# Design review: an antibody Fv against a Rho-binding antiterminator

The target was a Rho-binding antiterminator from Bacteroidota, or possibly one domain of it.

Target sequence: MDHYQPISCDFYDELEARATLRRSCPIEFRDASGQVQTTEAVIKDLYIRSKVEYMLLSTGLDIRLDHLISVDGKPLPKAC

The site spanned an N-terminal loop, an acidic helix and neighbouring strands joined by a lysine-bearing turn.

Starting Fv: VH: EVTLKESGPALVKPTQTLTLTCTFSGFSLSTSSSSPGWIRQPPGKALEWLANISYDDEKFYNPSLKNRLTISKDTSKNQVVLTMTNMDPVDTATYYCARIRLDMPYVWGQGTMVTVSS VL: DIQMTQSPSSLSASVGDRVTITCLASEDIDDYLAWYQQKPGKAPKLLIYAASLLQSGVPSRFSGSGSGTDYTLTISSLQPEDFATYYCQQTITPLLTFGGGTKVEIK

In silico complex, binder last:
Amino acid sequence: MDHYQPISCDFYDELEARATLRRSCPIEFRDASGQVQTTEAVIKDLYIRSKVEYMLLSTGLDIRLDHLISVDGKPLPKAC
Amino acid sequence: EVTLKESGPALVKPTQTLTLTCTFSGFSLSTSSSSPGWIRQPPGKALEWLANISYDDEKFYNPSLKNRLTISKDTSKNQVVLTMTNMDPVDTATYYCARIRLDMPYVWGQGTMVTVSS
Amino acid sequence: DIQMTQSPSSLSASVGDRVTITCLASEDIDDYLAWYQQKPGKAPKLLIYAASLLQSGVPSRFSGSGSGTDYTLTISSLQPEDFATYYCQQTITPLLTFGGGTKVEIK
């Protein structure tokens, strides 16, 4: 299991704003095999398990926040 | 933009119960994974954490104050409430609410000064 | 409880100096460490999280380093606006503990 790298607080706040709006948006991420996936979904929830942050999509998919590539066309900035 | 505002009495008499309210703007307590919490600072002294409440309602208290503190949230008002019983002059401090992410307060209110004296 | 020991308790330095503040945890905190700046009469402001990650809007002269139990905040070239008290805080447990603070005064 690779170490979780917290995303920037600014981008985390962007995600919370979108979850509050309940709007479908395009989400690009790396899946468990390292493949880039794109989906259109509503962010239903942001949650934490064992110091790792996740988002739950309306499709039922859970994504680790540090595996995100872009949300609503906005790329994640590198943490370091 | 997320902001936090503390409200409550500026003066409390010894033995009384302090009630502080933190009102959040710019996000919803009902959908956030961040934990609201409270930290205090006596004049000229270090920061001391008091309590926080997780998004799933798990409550954490400073062990040295645990029997005096109660934290709760009212998601319909976007508020978090702290009560502290049996106030004493040593509890004189600035009380901050904060938004806590991964056990790290990253947004702080401006603070409210509470003086405990007869 | 995880105890956080911060040193020095105060220091004086000139504009342009390199300033180093240390924080010692009573047990391994695995880079779960934050640094705060507090100016007189103001709330603390997050500077660094996860030991080395800079909070948005924080000048690049601030940096964090260390591992295990030993952590350091560095200001590479002290500016007049940097006089403040600095606090470390372990973020490994939901029972938050802060260091005692380091007051930085500019001469």

The loop contributed Y4 to S8, the helix face ran from C9 to T20, and the strands and turn covered D45 to E53. Target residues carry no prefix here, while H: and L: mark the binder's heavy and light chains, numbered sequentially rather than by an antibody scheme.

All structures and binding effects were computational judgements drawn from predicted interfaces, not measurements. At each step, a script mutated the current lead, the best design up to that point.

## CDR-H1 between helix and strand

Step 1 made H:S33→A + H:E58→K. H:S33 had hydrogen-bonded to Y12 and, through its backbone, to E16, while resting against L46, Y47 and I48; H:E58 had no stable contact. The pair was predicted to be neutral and was not kept. Alanine retained only L46, the lysine found no partner, and H:T31 gained a hydrogen bond to T20, which may have offset the losses.

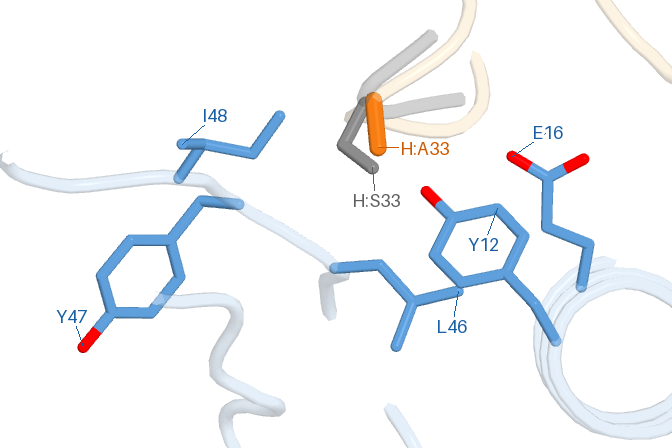
H:S33→A beside Y12, E16 and L46, with the old side chain gray, the new one orange and target residues blue. The close-ups each come from a single predicted structure, whose polar contacts are dashed; a bond that most other predictions lack is treated as absent in the text.

Step 2 tried H:S33→A + H:M104→F, replacing the same serine along with a CDR-H3 methionine that only grazed C9. Computed binding went up, and this became the current lead. H:A33 kept L46 and the backbone bond to E16, H:F104 settled against C9, and H:Y106 added packing against D13. Comparison with step 1 suggested that the rigid ring helped by covering C9, although it was never tested alone.

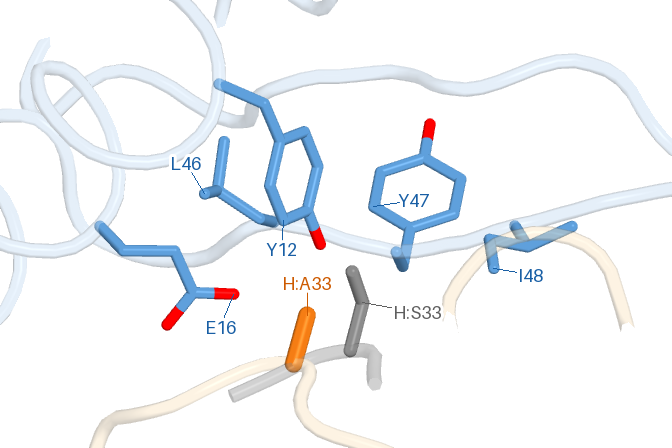
H:S33→A among target residues Y12, E16, L46, Y47 and I48.

## CDR-H3 facing K51 and E53

In step 3, H:D103→N replaced an aspartate that formed a salt bridge with K51. The mutation was predicted to impair binding and was dropped. Asparagine made no lasting contact, and the backbone hydrogen bond from L:T91 to K51 also disappeared. Since the two side chains are similar in size, the charge had probably held K51 where both chains could reach it.

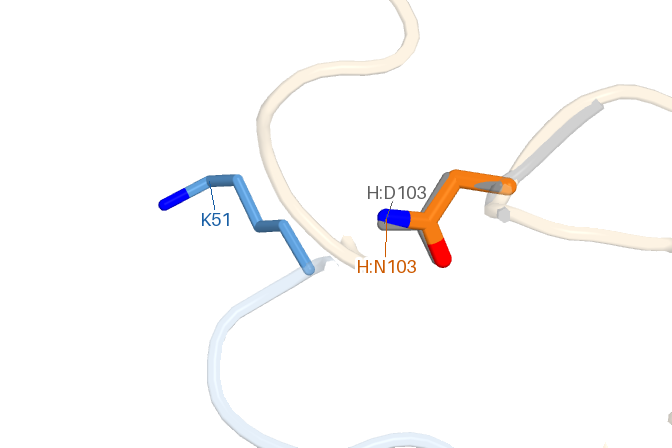
H:D103→N next to target K51.

Step 4 introduced H:R101→Y. The arginine had hydrogen-bonded to the I7 backbone, lain against I7, Y12 and E53, and formed a salt bridge with E53. The result was a large predicted loss, so the current lead stood. The variant could not be placed reliably on the target. Tyrosine presumably lacked the charge and flexible reach needed to link loop and strand.

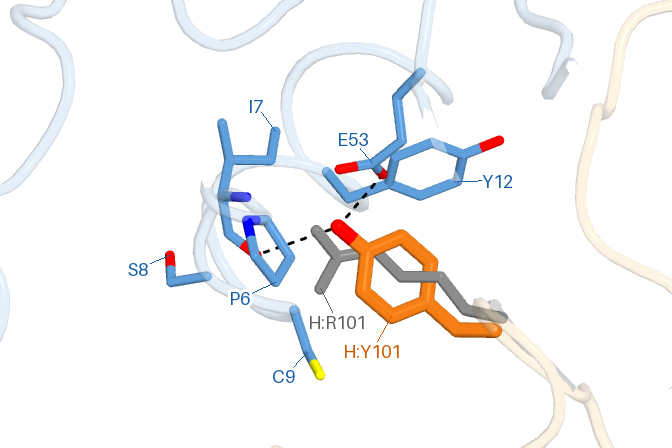
H:R101→Y with target I7, Y12 and E53.

## Along the helix and its flanks

Step 5 combined H:S32→D + H:Y106→D. The serine had hydrogen-bonded to E16, while the tyrosine covered C9 and D13 and hydrogen-bonded to the latter. Computed binding fell sharply, and the pair was discarded. No dependable model of the complex emerged. Repulsion between the new carboxylates and the acidic helix was a plausible cause, though neither mutation could be blamed individually.

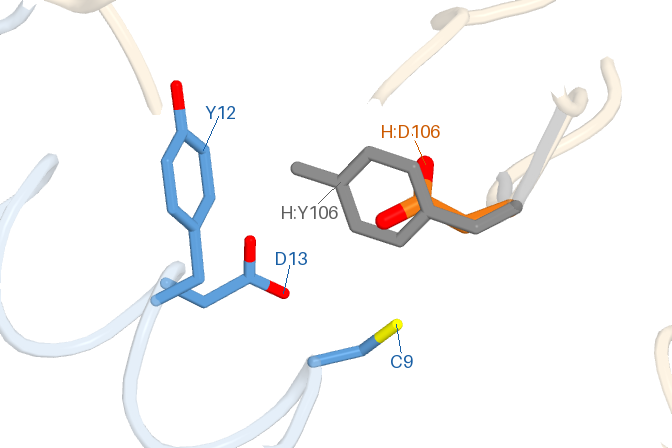
H:Y106→D, laid onto the earlier design's pose, near target C9, Y12 and D13.

Step 6, H:S34→G, removed a side chain at a position in marginal contact with E16. It was predicted to be neutral and was not carried forward. Glycine formed a backbone hydrogen bond to E16, whose benefit may have been cancelled by greater loop flexibility.

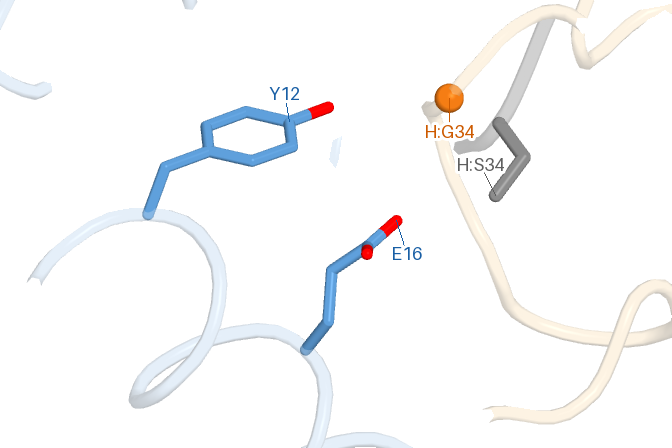
H:S34→G beside target Y12 and E16.

Step 7 paired H:Y106→T + L:L53→W, changing the tyrosine over C9 and D13 and a leucine that brushed Q5 and P6. The variant was expected to be a weaker binder and was set aside. Threonine scarcely reached C9, while tryptophan lay against Q5 and A79. H:A33 gained Y47 and I48 but lost its backbone bond to E16, which bonded to H:S34 instead. Losing the tyrosine's ring and hydrogen bond may have outweighed the added packing, but the tryptophan's share was unknown.

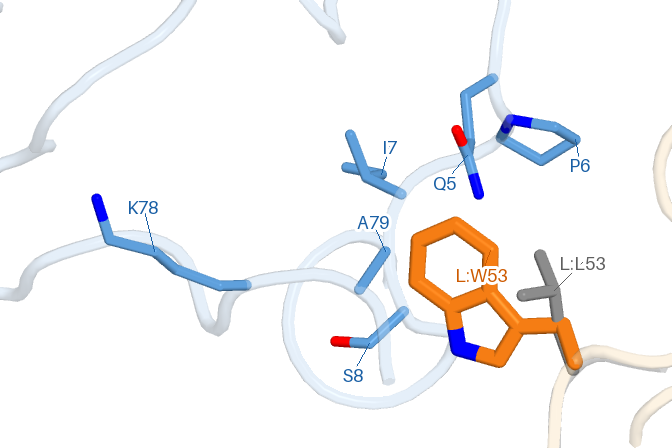
L:L53→W with target Q5, P6 and A79.

## The heavy-chain loops around Y12

Step 8 made H:S32→H + H:R101→Y, replacing the serine bonded to E16 and the arginine spanning I7, Y12 and E53. This was predicted to be strongly deleterious and was rejected. The binding geometry was too uncertain to interpret. Step 4 suggested that the arginine mutation could account for the loss, leaving histidine's effect unresolved.

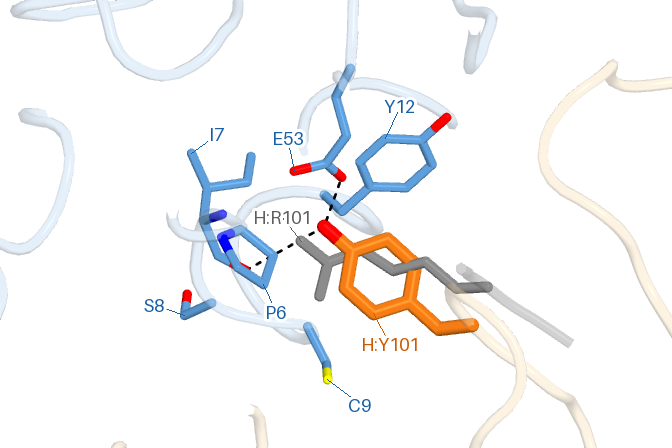
H:R101→Y amid target I7, C9, Y12 and E53.

Step 9 tried H:Y55→W + H:R101→F. Besides the same arginine, it altered a CDR-H2 tyrosine that leaned on Y47 and hydrogen-bonded to the I48 backbone. Computed binding dropped steeply, and the current lead was retained. Again the complex had no trustworthy arrangement. Phenylalanine offered neither charge nor a side-chain hydrogen-bond donor, a likely handicap here, though the bulky tryptophan might have contributed.

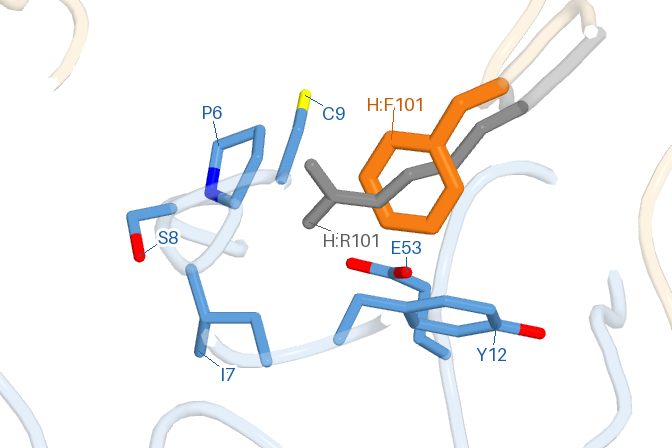
H:R101→F near target I7, Y12 and E53.

## CDR-L1 beside the turn

In step 10, L:Y32→W exchanged a tyrosine that rested against K51. It was predicted to improve binding and joined H:A33 and H:F104 in the current lead. Tryptophan kept K51 and also reached P6, and L:L53 made firmer contact with P6. The larger ring probably helped by covering the nonpolar surfaces of proline and lysine together.

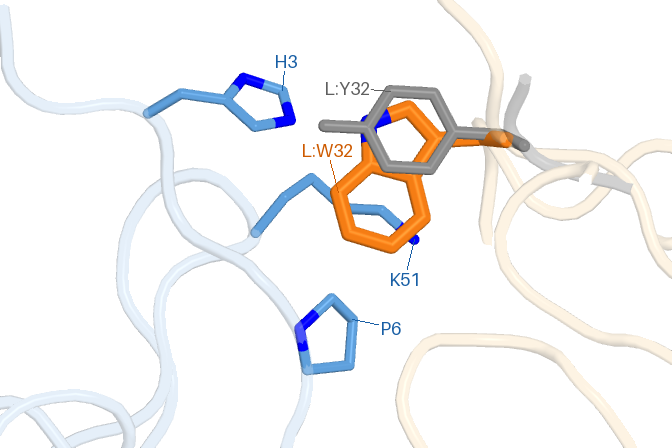
L:Y32→W with target P6 and K51.

## The strand from D45 to I48

Step 11 combined H:S30→T + H:Y55→G. The serine had no persistent partner, and the tyrosine by then only lay against Y47. The pair gave a predicted gain, and both mutations entered the current lead.

Threonine only skimmed D45, and glycine made no stable contact. However, H:T31 gained a hydrogen bond to E16 and packing against E16 and L46, while E16 lost its hydrogen bonds to H:S32 and H:A33 and its salt bridge to H:R99. The benefit seemed to come indirectly, from CDR-H1 settling differently, and could not be assigned to either mutation alone.

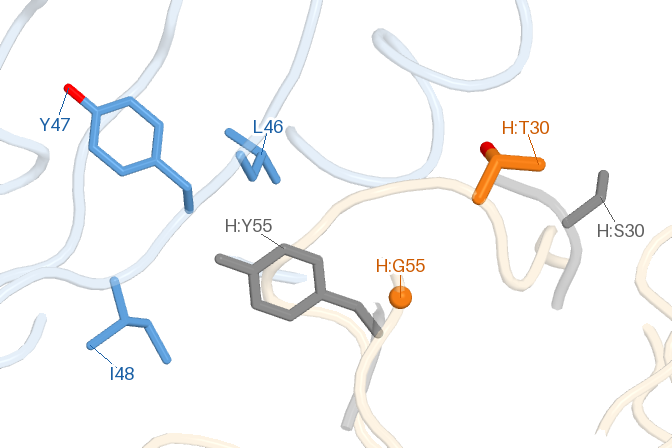
H:S30→T + H:Y55→G alongside target L46, Y47 and I48.

## The rim near K51 and D10

Step 12 made H:D56→N + L:I92→D. The aspartate had no regular contact, and the isoleucine only grazed K51. Computed binding stayed about level, so neither was adopted. Asparagine remained unengaged, and the new aspartate formed no salt bridge with K51, perhaps because H:D103 already served that lysine.

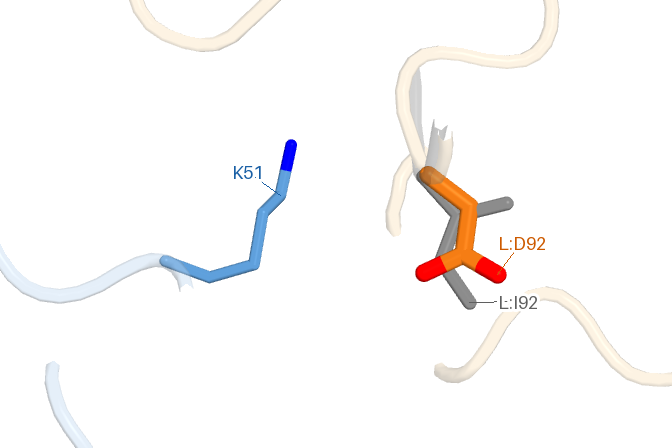
L:I92→D near target K51.

Step 13, L:S56→G, replaced a serine hydrogen-bonded to D10. The mutation was predicted to be neutral, and serine stayed. Glycine lost the contact, suggesting that this bond was worth little, as is common where water competes for polar groups.

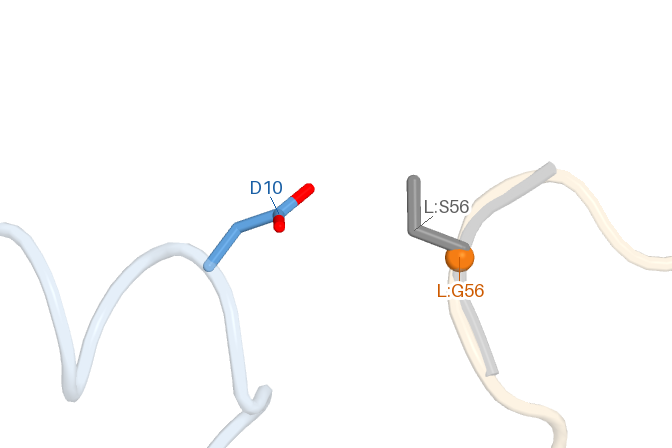
L:S56→G beside target D10.

Step 14 tested L:I92→D alone, at the position that had lightly touched K51. Predicted binding was essentially unchanged, and the current lead stood. Contact with K51 remained marginal, so merely placing an opposite charge nearby appeared insufficient.

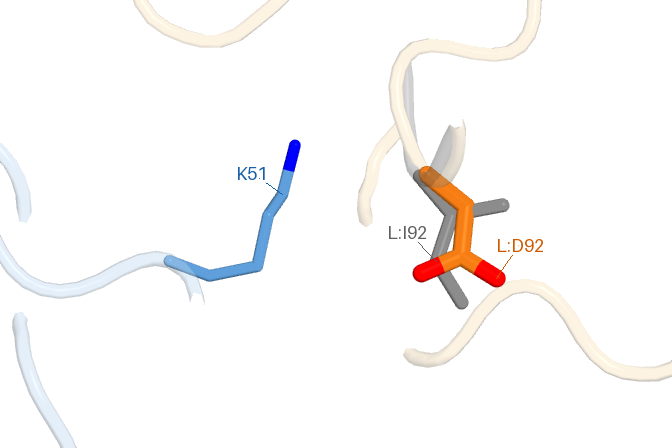
L:I92→D and the target's K51.

## CDR-H1 and CDR-H3 across the helix

Step 15 introduced H:S32→F + H:Y106→I. In the current lead, H:S32 hydrogen-bonded to D45, paired backbone to backbone with L46 and touched Y47; H:Y106 still covered C9 and bonded to D13. The variant was expected to be a much weaker binder and was dropped.

Phenylalanine lay on the helix at E16, A19 and T20 instead of the strand, and isoleucine hardly reached C9 or D13. H:T31 lost E16 and L46, while H:S34 and H:R99 picked up E16. Disrupted strand pairing and the missing tyrosine were both plausible causes.

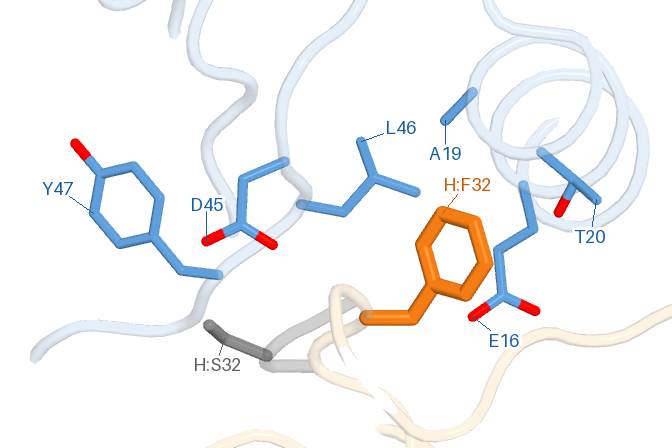
H:S32→F with target E16, A19, T20, D45, L46 and Y47.

Step 16 paired H:R99→Y + L:Q55→D. The arginine had formed a salt bridge with D13, and the glutamine had rested on C9. The predicted effect was neutral, and the pair was not kept. Tyrosine hydrogen-bonded to E16, aspartate only brushed C9, and the H:S28 backbone gained a bond to T20. The new bonds may have compensated for what was lost.

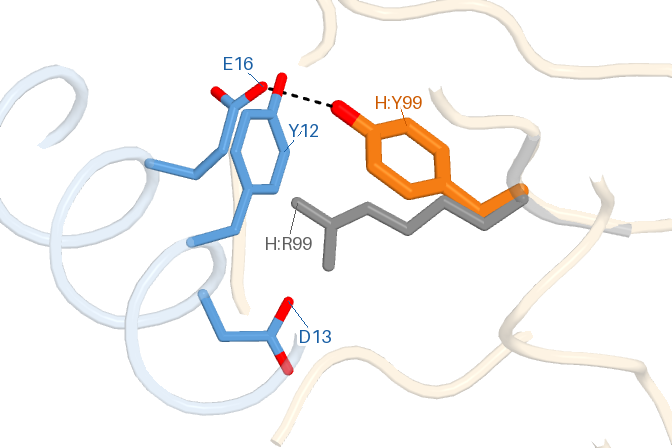
H:R99→Y facing target Y12, D13 and E16.

Step 17 applied H:R101→Y to the current lead, where arginine still bonded to the I7 backbone, touched I7 and Y12, and paired with E53. Computed binding went far down, and arginine was retained. Tyrosine sat against C9, Y12 and E53 and hydrogen-bonded to E53. H:A33 gained contact with Y12 and H:R99 a salt bridge with E16, but the I7 backbone lost its bonds to both this position and L:Y49. A neutral ring apparently could not replace the salt bridge and the hold on the loop.

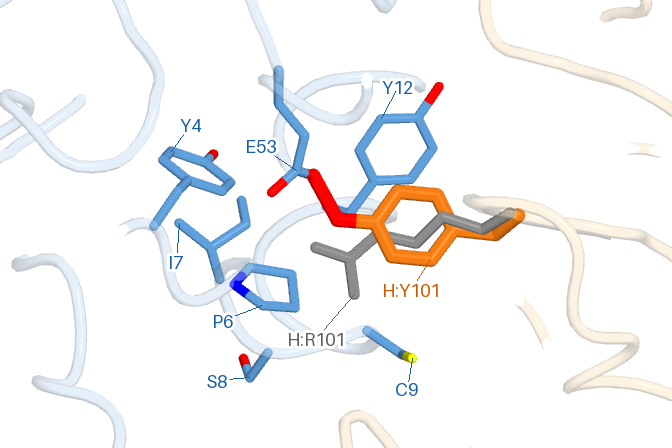
H:R101→Y surrounded by target I7, C9, Y12 and E53.

## The whole interface

The best design was the lead from step 11, carrying H:S30→T + H:S33→A + H:Y55→G + H:M104→F + L:Y32→W. Its interface was modelled with confidence, and its predicted binding was far better than that of the starting Fv.

Final Fv: VH: EVTLKESGPALVKPTQTLTLTCTFSGFSLTTSASSPGWIRQPPGKALEWLANISGDDEKFYNPSLKNRLTISKDTSKNQVVLTMTNMDPVDTATYYCARIRLDFPYVWGQGTMVTVSS VL: DIQMTQSPSSLSASVGDRVTITCLASEDIDDWLAWYQQKPGKAPKLLIYAASLLQSGVPSRFSGSGSGTDYTLTISSLQPEDFATYYCQQTITPLLTFGGGTKVEIK

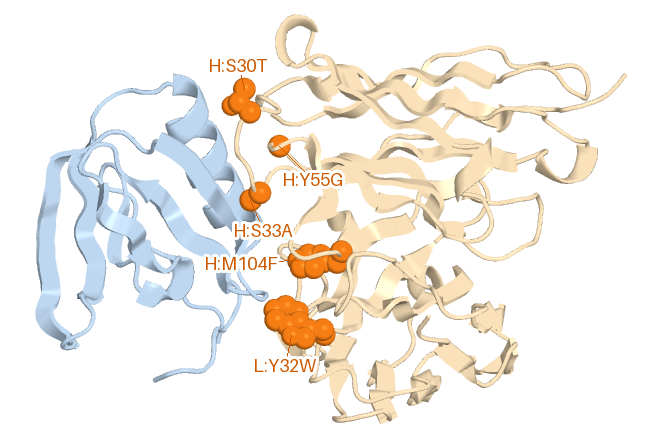
The final complex, with the target pale blue, the binder pale orange and side chains that differ from the start as orange spheres.

The predictions most clearly favored two charged anchors in CDR-H3: H:R101, linking E53 to the I7 backbone, and H:D103, pairing with K51. Around them they favored aromatic cover, with L:W32 over P6 and K51. H:F104 on C9 and H:Y106 on C9 and D13 fitted that pattern, although their support came only from paired mutations. In CDR-H1, the preferred arrangement used small residues, with H:T31 bonding to E16 and H:S32 and H:A33 pairing with the L46 backbone.

The predictions were largely indifferent to the mutations tried at H:S34, L:S56 and L:I92, and they tolerated H:R99→Y in one pairing. They argued against an aromatic in place of H:R101 or a neutral amide in place of H:D103. Less conclusively, they disfavored removing the H:Y106 ring, enlarging H:S32 or pointing new acids at the acidic helix.